# Designing a minibinder for a bacterial iron-sulfur cluster carrier protein

The target is a bacterial iron-sulfur cluster carrier protein.

Target sequence: MIRFERGRGRDKQYLDEKLKYSALFSQRRPLLDVKHIIAVASGKGGVGKSTTAVNLALALQKDGFLVGILDADIYGPSLPKLMGIDARPVIENKKIQPLMKYGLKLMSMGFLVDEGIPIVWRGPMVMSAVKQMLLDVLWSPLDILVVDMPPGTGDAQLTLSQQVPLSGSVIVSTPQDIALVDALRGIEMFKKVGIPTLGIIENMSYFIAPDTGKRYYVFGRGPLRQEANKRNVLFLGEIPLDPLICSTSDQGCPIVLEEPDGPSAILYSDIAKVLIKSLFLSKP

Starting binder sequence: MITNEELEKIFDLVEELYQKGKITDKKASRLVAAIINLKAINLDRENGYEVPDEITKEIMEFIKKLLE

Here is the predicted structure of the unmutated complex.
């Protein structure tokens, strides 16, 4: 049975919602063997969302969880490069087997793009492709499936949030004012569909000079922490603008693996522990 | 126009050819991608979105050419 927790108690409306979700996935049962699906989202591109999603997935896996990641950005897929993947999925037992690397189950929507296939997916039609990848790929068993969302807060993101039983969302932003506005819009979108925002991450928050260790707030100090607090959304932390995060991703071995005791990897690990607590240990 | 039941039959054929070594990893993955695209189109139409029939025909021709 697909888990989707909307309300308290066992009134008729709560039961009707549970039955609706059960009927939607009753034939496949892939989400019954996936304990939590979380979205990693941003209001705009260029905020480092995909790199954050990958390093969080790896940090969660390093804490002993069965973790998968779906790259849902069909036109700008990042996962193959970030993870150093040049393999193709295997077909077995009438299912697509996800790729395996570094202990993660992996799939990218970029797999669906082919120069011989004339599809141009726009808006909510991307959602149907994401849903098919959830149904036709053997994700189970998983503790956590991380969905690296396409950027934005439009109809596609809303539709996906309504049709996939998300346990929560993580929003990635930067100190820049325009990224903040779009991040806050993302919070409201998830709230509108009843998906809890597990927290917000401010990426590229500061630079650490390699020779002095001194911290510089190159983009200034934005109000993201204050705005999250006003909305009762947890501020999960700041991730620096760190050249090692970029260079390790370019090499296909993300920083959580390459520098596990480094300061940036520790920050991802700390965020992962908060997410684990929210997903597995929290009580209403 | 192609049903999900017909697409499952094509998927079974692709799996059989792949397991027997008759098609490469790359060709199998391209065929699977095409099948998933068609299933997604069927779901879009079911949800009331318009997808031109020509797109379905073009993807089917792509599948046929890869299986030749």
């Amino acid at each position: 049975m697909i888990r989707f927790e909307r309300g308290r108690g066992r009134d008729k409306q709560y039961l009707d919602e549970k039955l609706k979700y059960s009927a939607l996935f009753s034939q496949r049962r892939p989400l019954l063997d996936v304990k939590h699906i979380i979205a990693v989202a941003s209001g705009k591109g260029g905020v480092g969302k995909s790199t954050t999603a990958v390093n969080l997935a790896l940090a969660l896996q390093k804490d002993g969880f069965l973790v998968g990641i779906l790259d849902a950005d069909i036109y700008g897929p990042s996962l193959p490069k970030l993870m150093g993947i040049d393999a193709r999925p295997v077909i077995e037992n009438k299912k697509i087997q996800p790729l395996m690397k570094y202990g993660l189950k992996l799939m990218s929507m970029g797999f669906l793009v082919d120069e011989g296939i004339p599809i141009v997916w726009r808006g909510p039609m991307v959602m149907s492709a994401v849903k098919q990848m959830l149904l036709d790929v053997l994700w189970s068993p998983l503790d956590i499936l991380v969905v690296d969302m396409p950027p934005g807060t439009g109809d596609a993101q809303l539709t996906l949030s309504q049709q996939v039983p998300l346990s929560g969302s993580v929003i990635v932003s930067t100190p820049q004012d325009i990224a903040l506005v779009d991040a806050l819009r993302g919070i409201e979108m998830f709230k509108k569909v009843g998906i809890p925002t597990l927290g917000i991450i401010e990426n590229m928050s500061y630079f650490i000079a390699p020779d002095t260790g001194k911290r510089y707030y190159v983009f200034g100090r934005g109000p993201l922490r204050q705005e999250a607090n006003k909305r009762n959304v947890l501020f999960l932390g700041e991730i620096p603008l760190d050249p090692l995060i970029c260079s390790t991703s370019d090499q296909g071995c993300p920083i959580v693996l390459e520098e596990p005791d480094g300061p940036s990897a520790i920050l991802y690990s700390d965020i992962a522990k908060v997410l684990i607590k929210s997903l597995f240990l929290s009580k209403p | 126009m192609i049903t999900n039941e017909e697409l499952e039959k094509i998927f079974d054929l692709v799996e059989e050819l792949y397991q027997k070594g008759k098609i490469t990893d790359k060709k199998a993955s391209r065929l699977v991608a095409a099948i998933i695209n068609l299933k997604a189109i069927n779901l879009d139409r079911e949800n009331g979105y318009e997808v031109p029939d020509e797109i379905t025909k073009e993807i089917m021709e792509f599948i046929k050419k890869l299986l030749e």

All structures and effects described here are computed rather than measured, and real binding may differ.

## The early turns of helix 2

Briefly, what is the binder mutation V32I predicted to do to binding?

Essentially nothing. V32 rests against the target's hydrophobic I91, I96 and F111, and isoleucine keeps the first two contacts but loses F111. The starting sequence remains the template, meaning the best design so far, on which each new mutation is made.

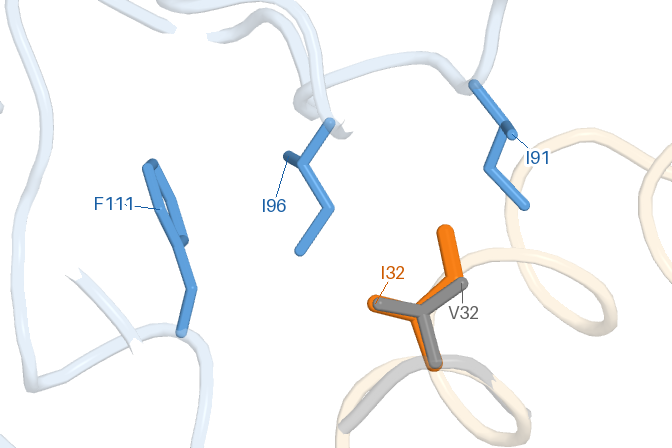
V32I beside target I91, I96 and F111, with the old side chain gray, the new one orange and target residues blue. These views use one predicted model apiece and draw its polar contacts as dashes; some don't hold up in repeat predictions, and the text doesn't count them.

Where does the S29V design stand relative to the template in predicted binding?

Far behind it. The binder's S29 hydrogen-bonds to target R88 and touches target F111. Valine has no hydroxyl to make that bond, but this complex cannot be modelled reliably, so the cause is uncertain.

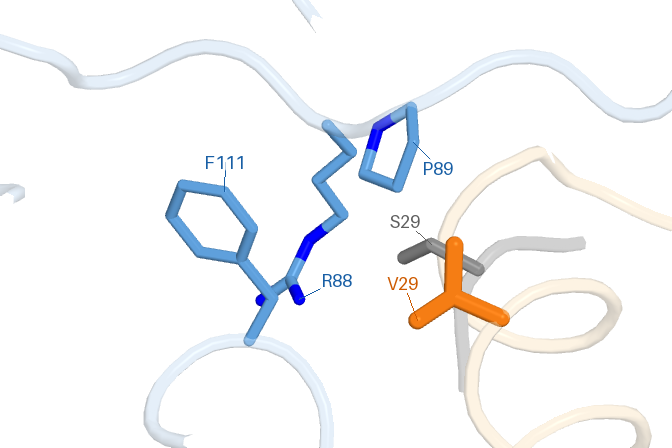
S29V with target R88, P89 and F111.

Which is expected to bind more tightly, the S29R design or the template?

The template, by a wide margin. Arginine would put a long, positive side chain beside the target's positive R88. Repulsion is plausible, but again the binder has no dependable placement from which to read contacts. S29 stays.

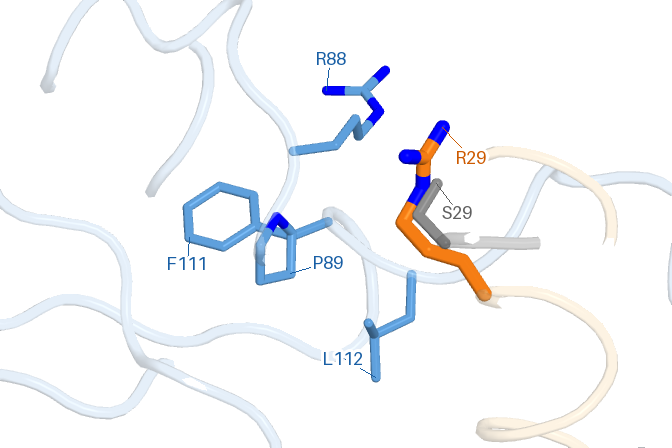
S29R with target R88, P89, F111 and L112.

## Along the target's loops

Is E58Q predicted to harm or help the complex?

To help it, and this design becomes the template. On binder helix 3, glutamate and glutamine both lie against target P118. Elsewhere, binder A34 and F62 gain contacts with target I117 and D114, while binder F11 and A33 lose target I96 and L112. A neutral amide may suit the nonpolar proline better than a charge does, though the contacts do not settle this.

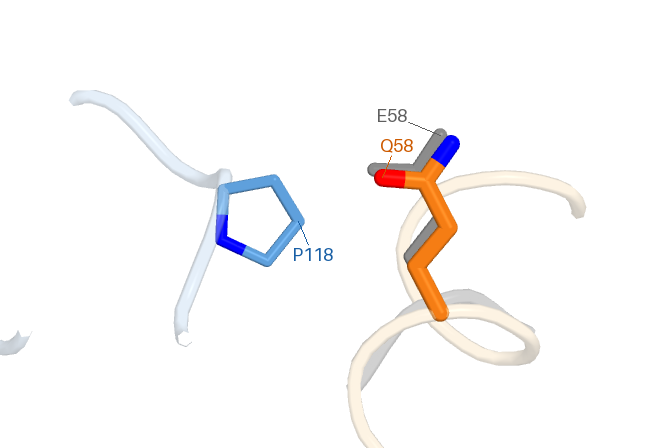
E58Q beside target P118.

What is the expected effect of K26Q on binding?

No appreciable effect, so the template keeps K26. Either side chain reaches from helix 2 to target R88. Removing a positive charge near that arginine brings no evident benefit, even with a hydrogen bond gained between binder Q19 and the backbone of target I91.

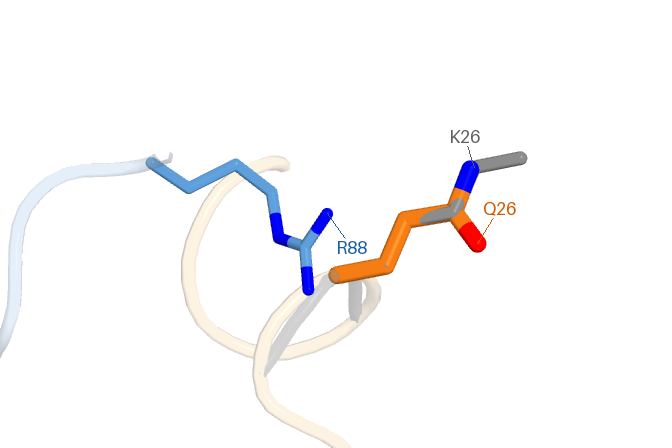
K26Q beside target R88, with the old binder laid onto the new pose.

Is A28I/E50Y beneficial, detrimental or neutral for predicted binding?

Detrimental, and neither mutation is kept. Binder A28 only grazes target I91, whereas isoleucine settles against both V90 and I91. In a binder loop, E50 brushes target M125, and tyrosine finds no lasting partner. The hydrogen bond from binder N37 to target W121 also disappears. Because the mutations come together, neither can be blamed alone.

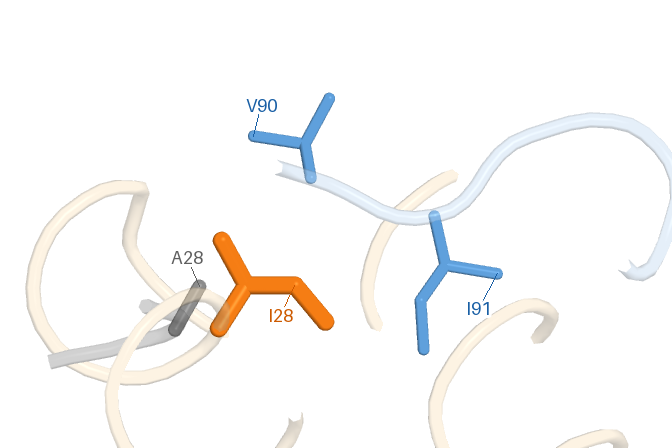
A28I beside target V90 and I91.

In short, what does F62L do to modelled binding?

It impairs it, leaving the template unchanged. The phenylalanine on helix 3 spans the target's loop residues D114, G116 and I117, while the smaller leucine reaches only the last two. Reduced coverage may contribute, but contacts shift elsewhere too, including the loss of one between binder A40 and target W121.

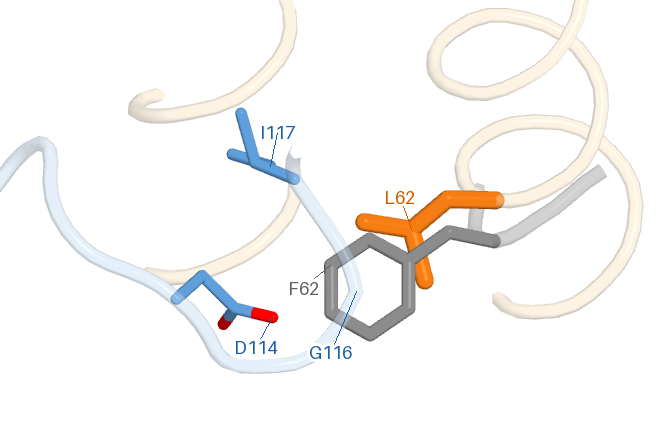
F62L with target D114, G116 and I117.

## The far end of helix 2, with helix 3

Where does predicted binding place the A40V design against the template?

Behind it, so A40 stays. The alanine nestles among target W121, S128, A129 and Q132. Valine keeps these and adds M125, but binder N37 loses its hydrogen bond to W121, binder I41 loses contact with that ring, and binder Y49 parts from M125. The branched side chain probably crowds a site that fits a methyl group.

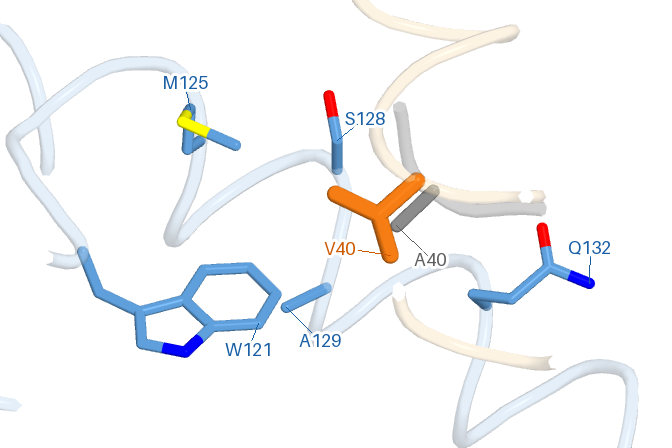
A40V among target W121, M125, S128, A129 and Q132.

Between the D44A/F62L design and the template, which is predicted to hold the target more tightly?

The D44A/F62L design, which becomes the template. Binder D44 touches target M125 and hydrogen-bonds to S128, while alanine keeps only the methionine contact. Binder L62 again misses target D114, and binder I41 and I55 both gain target V120.

Since F62L alone is unfavorable on the same template, D44A appears to drive the gain, either by itself or in concert with leucine. A small nonpolar group may suit M125 better than a carboxylate, even at the price of a hydrogen bond.

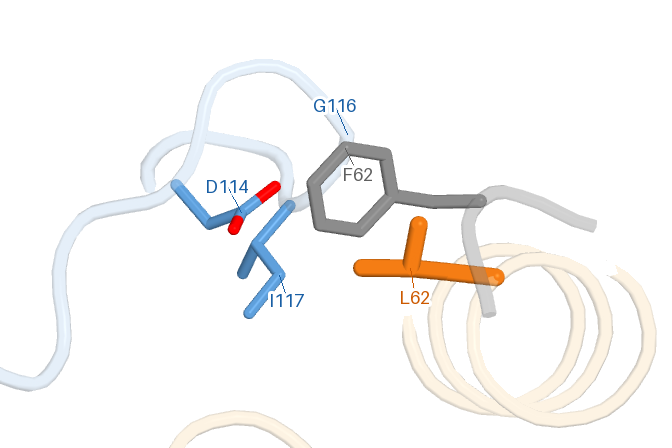
The F62L mutation of D44A/F62L, with target D114, G116 and I117.

## Facing the target's charged residues

Should we expect S29I to be harmful or helpful to the complex?

Neither: it is roughly neutral and is not carried forward. In this template, serine touches target R88 without a hydrogen bond, and isoleucine keeps that contact and adds target F111. Branching or bulk alone therefore cannot explain S29V and S29R. Tolerance here may depend on the rest of the binder.

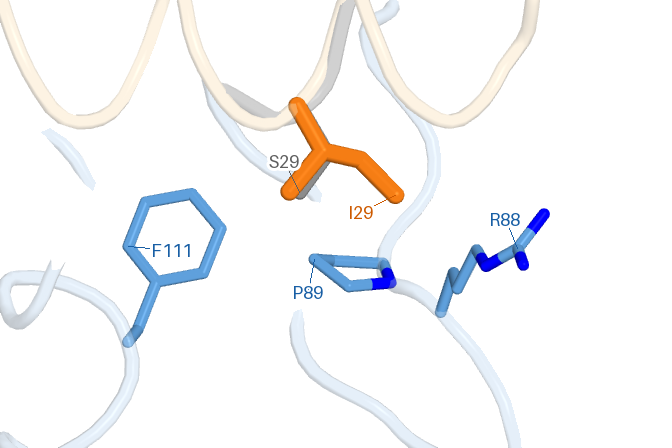
S29I with target R88, P89 and F111.

How is K39L expected to affect binding?

It is expected to diminish binding sharply, so K39 stays. This helix 2 lysine lies against target Q132 and forms a salt bridge with target D136. Leucine preserves the Q132 contact but cannot pair with the aspartate, which makes the lost charge pair the likely cause.

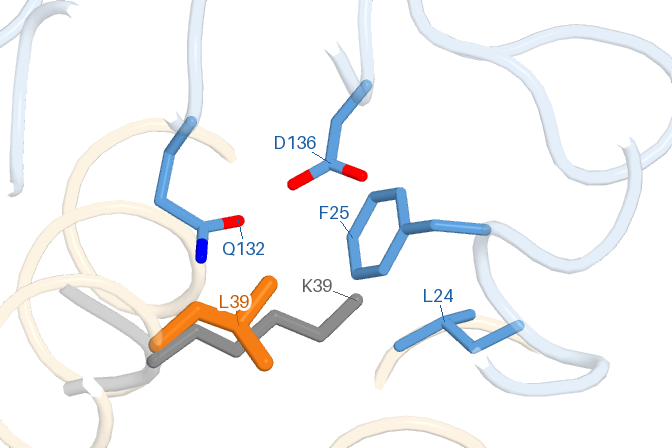
K39L with target L24, F25, Q132 and D136.

Which word fits the predicted effect of E8Q: beneficial, detrimental or neutral?

Beneficial, and this design becomes the template. On helix 1, E8 has no consistent partner, whereas glutamine hydrogen-bonds to the backbone of target K94. Nearby, binder F11 and E15 gain contacts with target I96 and N93. Unlike a carboxylate, the amide can donate a hydrogen bond, which may help seat the helix against this loop.

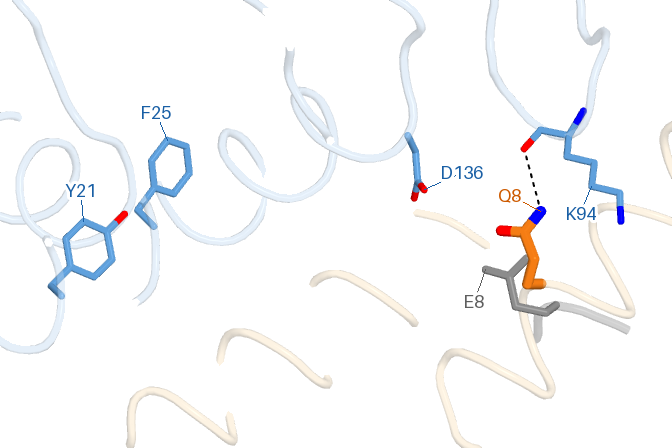
E8Q with target Y21, F25, K94 and D136.

## The middle of helix 2

Briefly, does V32I change predicted binding on the current template?

No, and V32 is retained. This time both side chains touch target I91, I96 and F111, and binder A33 gains target L112. The patch seems to accept the extra carbon without rewarding it.

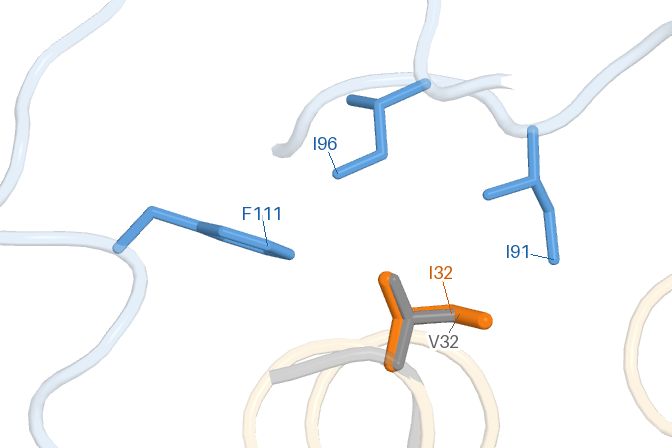
V32I with target I91, I96 and F111.

Where does the N37V design fall relative to the template in modelled binding?

Behind it, so N37 stays. The asparagine touches target I117 and hydrogen-bonds to target W121 and the backbone of L112. Valine trades those bonds for nonpolar contact with target I117, I119 and W121. Binder R30 also leaves its salt bridge with target D114 for contacts with E115. The added hydrophobic contact apparently does not repay the polar interactions lost.

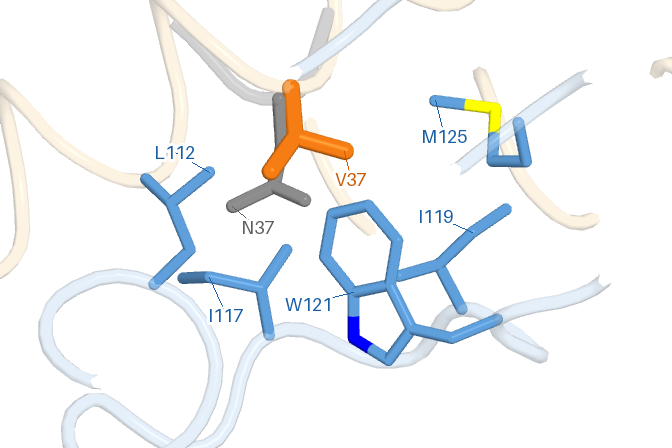
N37V with target L112, I117, I119, W121 and M125.

## The interface as a whole

The best design is E8Q/D44A/E58Q/F62L, predicted to bind far better than the starting binder, with a confidently modelled interface.

Its sequence: MITNEELQKIFDLVEELYQKGKITDKKASRLVAAIINLKAINLARENGYEVPDEITKQIMELIKKLLE

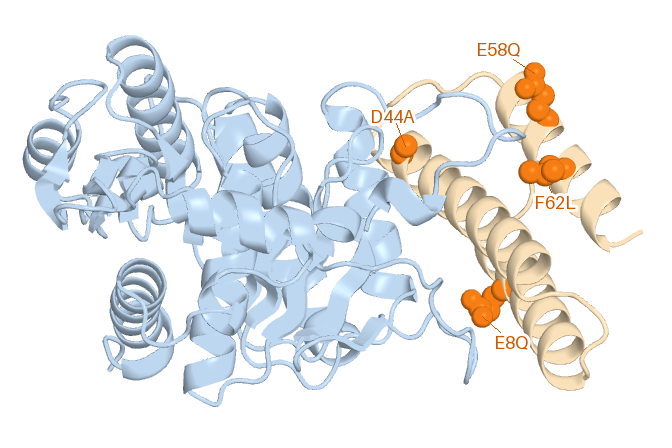
The final complex, with the target pale blue, the binder pale orange and the side chains changed by E8Q/D44A/E58Q/F62L as orange spheres.

What does this target want from a binder?

The predictions favor a hydrophobic center held by specific polar contacts. Binder F11, V32, A33 and I36 cover the target's I91, I96, F111 and L112, while helix 3 lines the target loop around I117 and P118. Binder position 39 favors a positive charge facing target D136, position 37 a hydrogen-bonding side chain, and position 40 a small one. At the binder's edges, uncharged residues fare better than acids: glutamine at 8 and 58, and alanine at 44, tried only alongside L62.

The predictions argue against nonpolar replacements for the binder's K39 or N37, extra bulk at A40, and F62L on its own. Serine remains the cautious choice at 29, where valine and arginine fare badly in the starting binder and isoleucine later brings no gain.